Q: What chemical problem does this site pose for a minibinder?

A: The target is a RiboL-PSP-HEPN domain-containing protein from Rhodobacterales, possibly just one domain of it. The site mixes acidic and basic side chains with methionines and aromatic rings, so a binder must cover greasy surface without stranding nearby charges. All structures and binding outcomes here come from computation rather than experiment.

Q: The target sequence is: MLPVLKQMMMVNVQQEATILAGFEVNYSKTDEHPSGADRLFKVMMRFEFSLKEIGYCQTARNQNAEVDWDRFANESLGVPFFDAIKAAGDVNVLLQTPPKRQIVDGQGYLNWEQVGAVSNIQELIGSLRRVRNNLFHGGKSGDPDKDRNDELVGNALSLIDAILQHDHDLRMMFEGNY

The 64-residue starting design is: MKEELLERIAASFRAREIKNSEERLRRAIRFSRAGGRLVEETEERVILRRRAPDGRIQTLIIEL

The predicted pose of the binder on its target:
């Protein structure tokens, strides 16, 4: 009896929607995000875990463990990596037109501040972190410039790939092939 | 740590199905980054050695 089976399948779909909130919420705007954002979040989670596991960790002011990004940038990457990544040309958007900084201006309004071209490895790592933070903290919800946001996410993933090729200890922890 | 050595250690842990392989690899990597130097590499083991901040000599033995 195909009609009975079809009704049972429809009941299961309704149960999943109801479980989330007791009534249905429209998540369509939540799903509007740059291409590759979901991958970037997953990659960043594993990347930061791996950085802490190989020793790039510090105590934050709130006493939580956090990544020691400055020490990582200086000790693992440094000027030679920065020169190589510039020459490769794979992350030119992060280098030339980095993600803007979200600020609260002098009148209390949310606004975006331009950031100049990146000139060192610490600034490049800062740009990488800002791509993820701008997406994660809602700064890009409903942003009409999808092409630029896609380029920023693509550059962030390319940079992480280059870093993982450069730091073999980090890559080994990241890949989990042990 | 040198790439070839790290890959040997990881491959050994994988082949032996070490239950805490992630913790062991983390310890090996951190020991190497803290100044641990390779003093022995054989088919059966790797030995790293470092001087601790308090001046004591520390040794890490990794069975392959």
């Amino acid at each position: 009896m195909l009609p009975v089976l079809k009704q049972m399948m429809m009941v299961n779909v309704q149960q999943e929607a109801t479980i989330l909130a007791g009534f249905e919420v429209n998540y369509s705007k939540t799903d509007e995000h740059p291409s590759g954002a979901d991958r970037l979040f997953k990659v960043m989670m594993r990347f930061e875990f791996s950085l802490k596991e190989i020793g790039y960790c510090q105590t934050a002011r709130n006493q939580n463990a956090e990544v020691d990004w400055d020490r990582f940038a200086n000790e693992s990457l440094g000027v030679p990596f920065f020169d190589a990544i510039k020459a490769a040309g794979d992350v030119n958007v992060l280098l030339q037109t980095p993600p803007k900084r979200q600020i609260v201006d002098g009148q209390g309004y949310l606004n975006w501040e331009q950031v100049g071209a990146v000139s060192n490895i610490q600034e490049l790592i800062g740009s990488l972190r800002r791509v993820r933070n701008n997406l994660f903290h809602g700064g890009k919800s409903g942003d009409p410039d999808k092409d630029r946001n896609d380029e920023l996410v693509g550059n962030a993933l390319s940079l992480i790939d280059a870093i993982l090729q450069h730091d073999h200890d980090l890559r080994m922890m990241f890949e989990g092939n042990y | 740590m040198k790439e070839e050595l790290l890959e040997r250690i990881a491959a050994s842990f994988r082949a032996r199905e070490i239950k805490n392989s992630e913790e062991r690899l983390r310890r090996a990597i951190r020991f190497s980054r803290a100044g641990g130097r390779l003093v022995e590499e054989t088919e059966e083991r790797v030995i790293l050695r470092r001087r601790a901040p308090d001046g004591r000599i520390q040794t890490l033995i990794i069975e392959l």

Characterise the effect of R33F on binding.

A: Very unfavourable: predicted binding suffers badly. Arg33, on the binder's second helix, forms salt bridges with the target's Asp167 and Asp169, and both hydrogen-bonds to and rests against its Tyr56. The variant has no reliable pose. Phenylalanine could lie against a tyrosine, but it offers neither charge nor hydrogen bonds, which probably matters beside these acids. The starting sequence remains the working design.

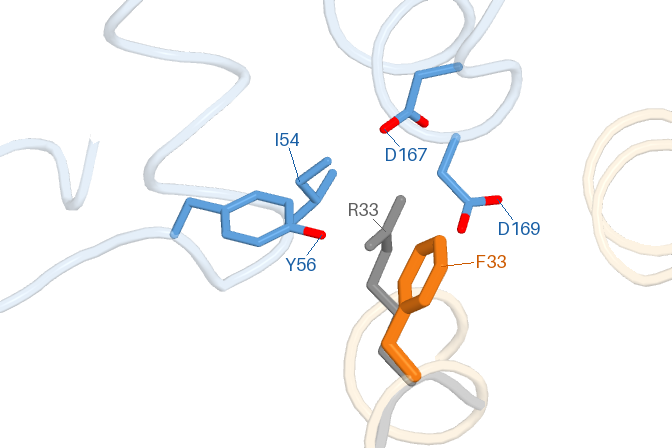
R33F overlaid on the earlier pose, with the old side chain gray, the new one orange, and target residues Ile54, Tyr56, Asp167 and Asp169 blue. Dashes in these pictures mark polar contacts in a single prediction; some don't hold up in repeat predictions, and the text doesn't count them.

Q: Before I order I29K, does it hurt binding?

A: Yes, it is predicted to hurt greatly. Ile29, a turn earlier on that helix, nestles against the target's Ile54, Asp169 and Met173. With lysine, the binder cannot be placed with confidence. Despite the nearby aspartate, the surroundings are largely greasy, and burying a charge there is probably costly.

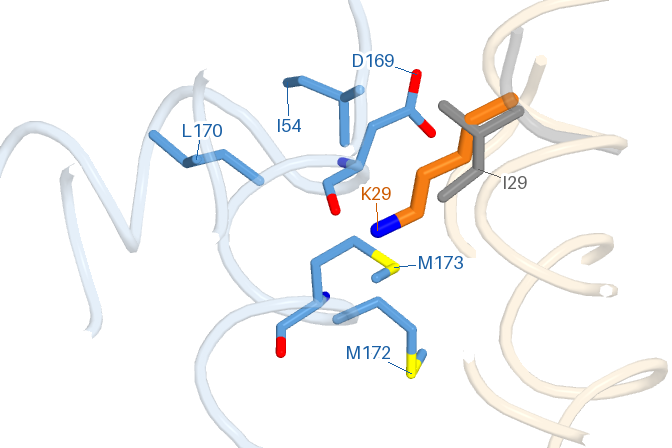
I29K overlaid on the earlier pose, near target Ile54, Asp169 and Met173.

Q: Are L6R, E7Y, E22R and L25F together harmful or helpful?

A: Harmful, by prediction, though less severely than the previous variants. On the binder's first helix, Leu6 touches target Asp169 and Met172, while Glu7 pairs with target Arg171. On the second, Glu22 pairs with target Arg46, and Leu25 lies against target Met173 and Tyr178. No dependable pose emerges. Both salt bridges lose their acid, and arginine at 22 might repel Arg46, but the blame cannot be divided.

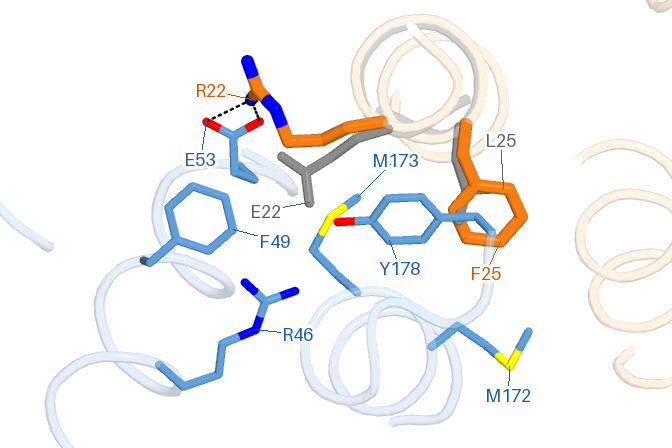
E22R and L25F, with target Arg46, Phe49, Met173 and Tyr178.

Q: How does R30I affect binding?

A: The predicted effect is strongly unfavourable. Arg30, on the binder's second helix, hydrogen-bonds to the backbone of target Lys52 and Glu53, near the end of a helix. Such exposed carbonyls suit a long, positive hydrogen-bond donor. Isoleucine is short and nonpolar, which may be why the variant finds no convincing pose.

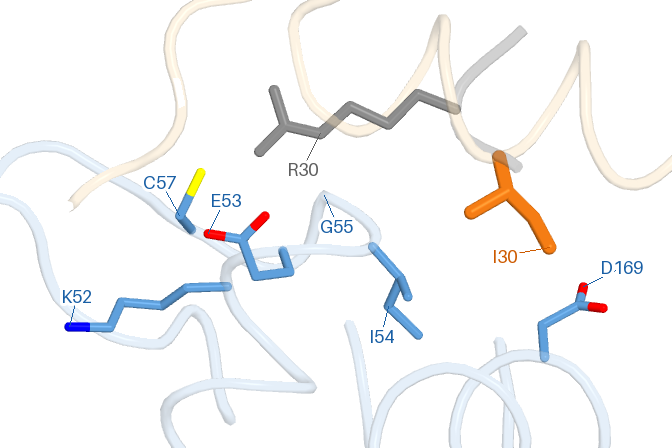
R30I, with target Lys52, Glu53, Ile54 and Gly55.

Q: Would ordering E3D, L6Y, A10L and R14K together cost me binding?

A: Yes, a large loss is expected. All lie on the binder's first helix. Glu3 touches target His168 and pairs with Arg171, Leu6 and Ala10 cover target Met172, and Arg14 reaches the target's Asn177 backbone and Tyr178 ring. The variant's placement is uncertain. Its charges are preserved but their reach changes, and the larger side chains at 6 and 10 may crowd the methionine. No mutation is isolated.

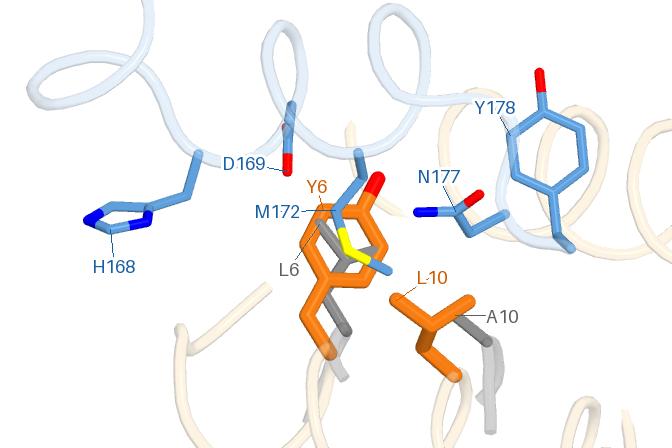
L6Y and A10L, with target His168, Asp169 and Met172.

Q: Is R24H helpful or harmful?

A: Very harmful, the predictions suggest. Arg24, on the binder's second helix, has no consistent contact with the target, yet histidine leaves the complex without a trustworthy pose. The contacts do not explain this. An effect on the binder's own fold is possible, since histidine favours helices less than arginine does.

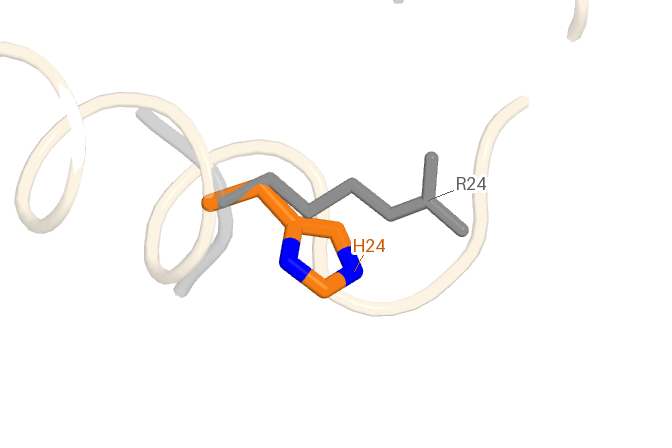
R24H overlaid on the earlier pose, with no target residue near enough to draw.

Q: Characterise E3M, L6I, E22Q and R30D in combination.

A: Unfavourable: modelled binding falls steeply. The binder gives up the charges that pair Glu3 with target Arg171 and Glu22 with target Arg46, and Leu6 changes shape beside target Met172. Aspartate at 30 cannot donate Arg30's hydrogen bonds to the target backbone. That fits the R30I result, but with no reliable pose, any of these mutations could contribute.

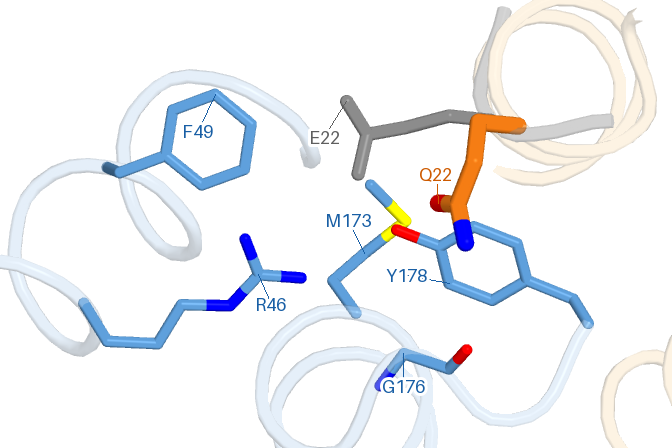
E22Q overlaid on the earlier pose, near target Arg46, Phe49, Met173 and Tyr178.

Q: If I order A10I, S21Q, L25Y and R33P together, does binding suffer?

A: Yes, severely, according to the prediction. The binder's Ala10 sits against target Met172, its Ser21 hydrogen-bonds to the backbone of target Tyr178, and its Leu25 touches that residue's ring. All become bulkier. Proline removes Arg33's salt bridges and could also distort the helix. No clear binding mode remains, and these effects cannot be separated.

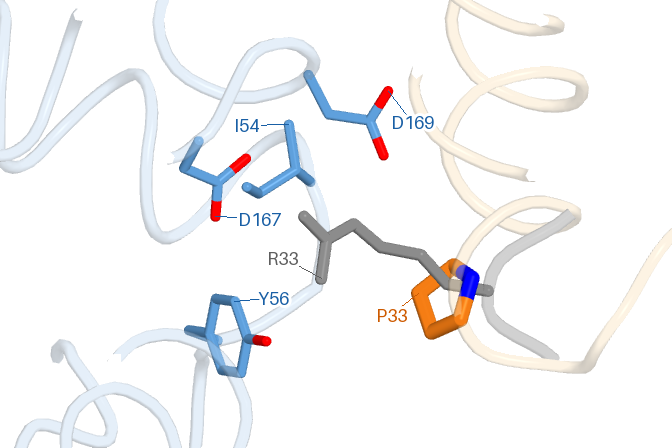
R33P overlaid on the earlier pose, near target Tyr56, Asp167 and Asp169.

Q: Is E22H harmful or helpful?

A: Helpful, apparently, with a large predicted gain. The binder's Glu22 lies against target Phe49, Met173 and Tyr178, hydrogen-bonds to that tyrosine and pairs with target Arg46. His22 gives up the salt bridge but keeps the rest, and it now touches and hydrogen-bonds to target Glu53.

A polar ring plausibly suits this partly aromatic pocket, and it removes a negative charge from near Glu53. Glutamine and arginine also removed that charge, but they came with other mutations, so they make no clean comparison. This variant becomes the working design.

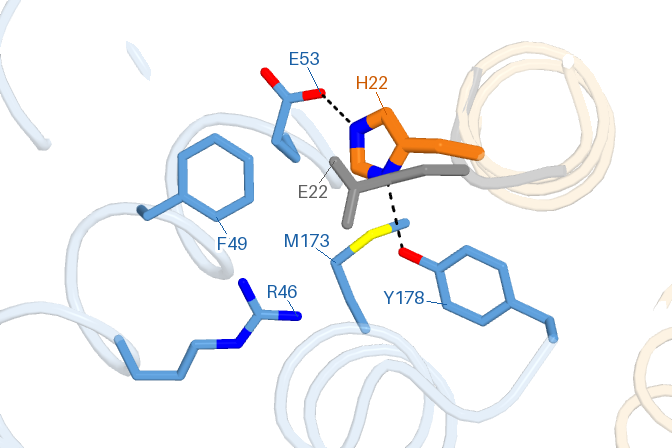
E22H, with target Arg46, Phe49, Glu53, Met173 and Tyr178.

Q: What is the effect of L6K, R14F, H22F and R26F on that design?

A: Very unfavourable: computed binding drops sharply, with no credible pose. Lysine puts a charge where the binder's Leu6 meets target Met172. The phenylalanines cannot supply Arg14's hydrogen bond to target Asn177, His22's bonds to target Glu53 and Tyr178, or Arg26's salt bridge with Glu53. Lost polar contacts are a reasonable explanation, though no single mutation can be blamed.

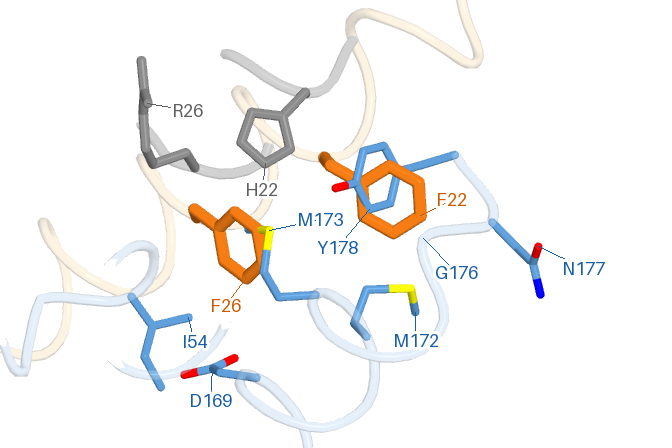
H22F and R26F overlaid on the earlier pose, with target Ile54, Met173 and Tyr178.

Q: Before F31A goes on my order sheet, does it hurt binding?

A: Yes, the predicted loss is large. Neither Phe31 nor Ala31, on the binder's second helix, touches the target consistently. Contacts disappear elsewhere, however: the binder's Met1 loses its backbone hydrogen bond to target Asp169, Ala10 leaves target Met172, and Arg33 no longer rests on target Ile54. The phenylalanine may support the fold that positions these residues.

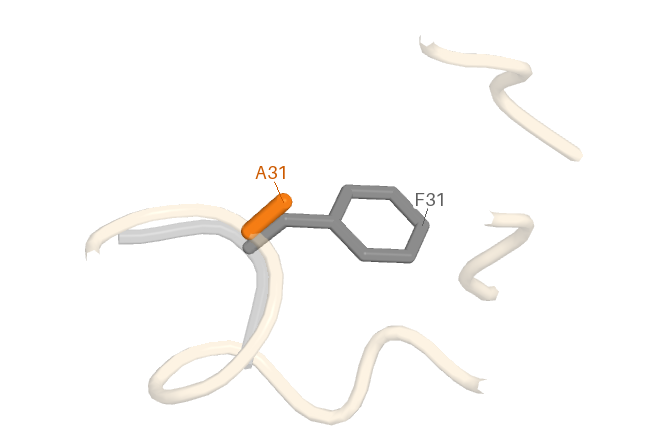
F31A, with no target residue close enough to show.

Q: Do E3L, R14A, R26H and R30E together harm or help?

A: They are predicted to do considerable harm, and the pose becomes unreliable. The binder's Glu3 touches target His168, and its replaced arginines reach the target's Asn177 backbone, Glu53 side chain, and Lys52 and Glu53 backbone, respectively. Removing those donors and adding an acid near Glu53 probably spoils the electrostatic match, although each mutation's share is unknown.

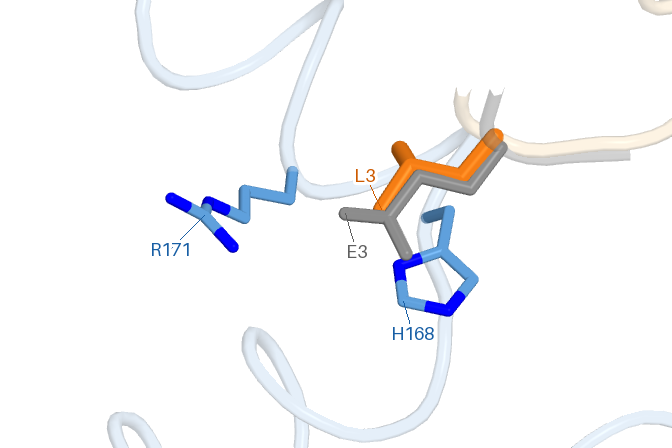
E3L overlaid on the earlier pose, near target His168 and Arg171.

Q: Characterise K2R, R16K, L25M and I62V together.

A: Favourable: predicted binding plainly improves. The binder's Lys2 has no lasting target contact, whereas Arg2 forms a salt bridge with target Asp169. Leu25 touches target Tyr178, while the more flexible Met25 also reaches target Met172. Position 16, on the first helix, and position 62, on a strand, still make no steady contact.

Elsewhere, the binder's Phe13 now meets target Tyr178 and its Ile29 meets target Met172, while Met1 loses its bond to Asp169. The new salt bridge and broader packing could explain the gain, but neither is tested alone. All four mutations carry forward into the working design.

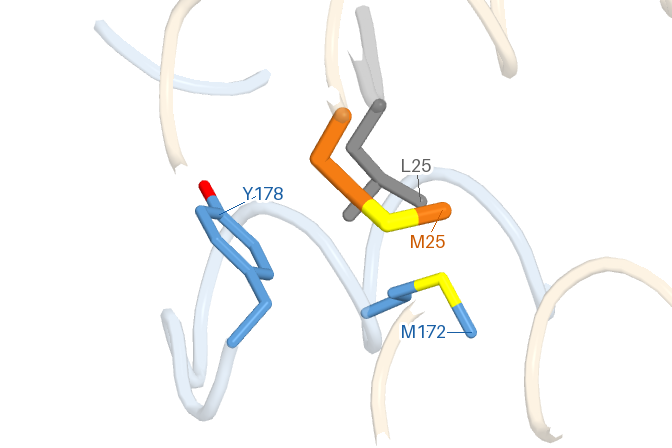
L25M, with target Met172 and Tyr178.

Q: Would ordering R33E on that background hurt binding?

A: Yes, a major loss is expected. Here the binder's Arg33 pairs with target Asp169, hydrogen-bonds to target Tyr56 and the Ile54 backbone, and lies against these residues. Glutamate yields no dependable pose, presumably because it sets acid against acid. Since neutral phenylalanine also fares badly, the loss of arginine's own interactions probably matters too.

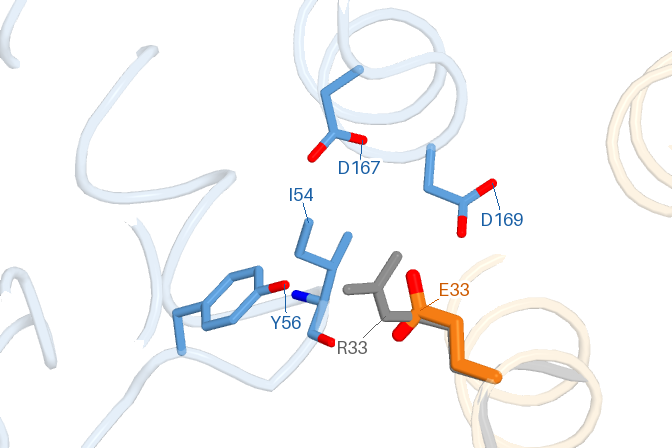
R33E overlaid on the earlier pose, near target Ile54, Tyr56, Asp167 and Asp169.

Q: Is R26D harmful or helpful?

A: Very harmful, in the model. Arg26, on the binder's second helix, lies along target Glu53 and forms a salt bridge with it. With aspartate, no pose is convincing. The likely reason is that a short acid replaces attraction with repulsion.

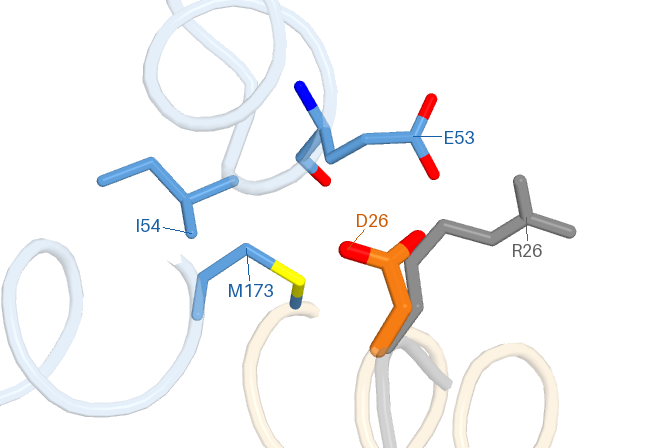
R26D overlaid on the earlier pose, near target Glu53, Ile54 and Met173.

Q: Which design is best overall?

A: The one carrying E22H, K2R, R16K, L25M and I62V. It has a confidently modelled interface and is predicted to bind far better than the start.

Its sequence is: MREELLERIAASFRAKEIKNSHERMRRAIRFSRAGGRLVEETEERVILRRRAPDGRIQTLIVEL

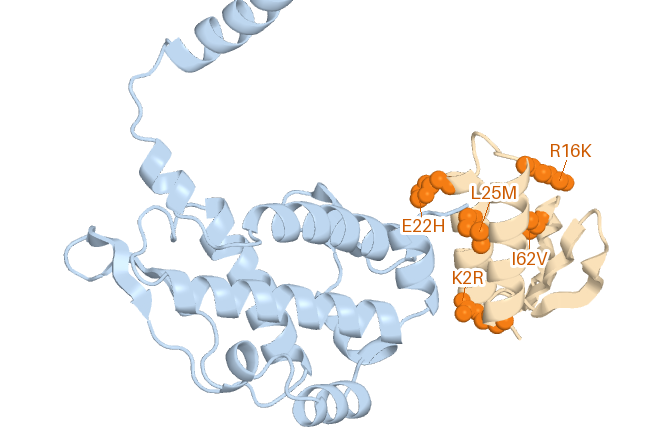
The final complex, with the target pale blue, the binder pale orange, and side chains that differ from the start as orange spheres.

Q: What does this target want from a binder?

A: The predictions favour a second helix with arginine at 26 for target Glu53, at 33 for Asp169 and Tyr56, and at 30, which finally rests against target Ile54 and Gly55. They favour histidine at 22, where it can both pack and hydrogen-bond, and a nonpolar residue at 29.

With less direct evidence, they support Arg2 beside target Asp169, Leu6 and Met25 over target Met172, and Phe13, Arg14 and Ser21 around target Tyr178. They argue against acids at 26 or 33, lysine at 29, and greasy replacements at 30 or 33. They also favour keeping the binder's Arg24 and Phe31, even though neither steadily touches the target.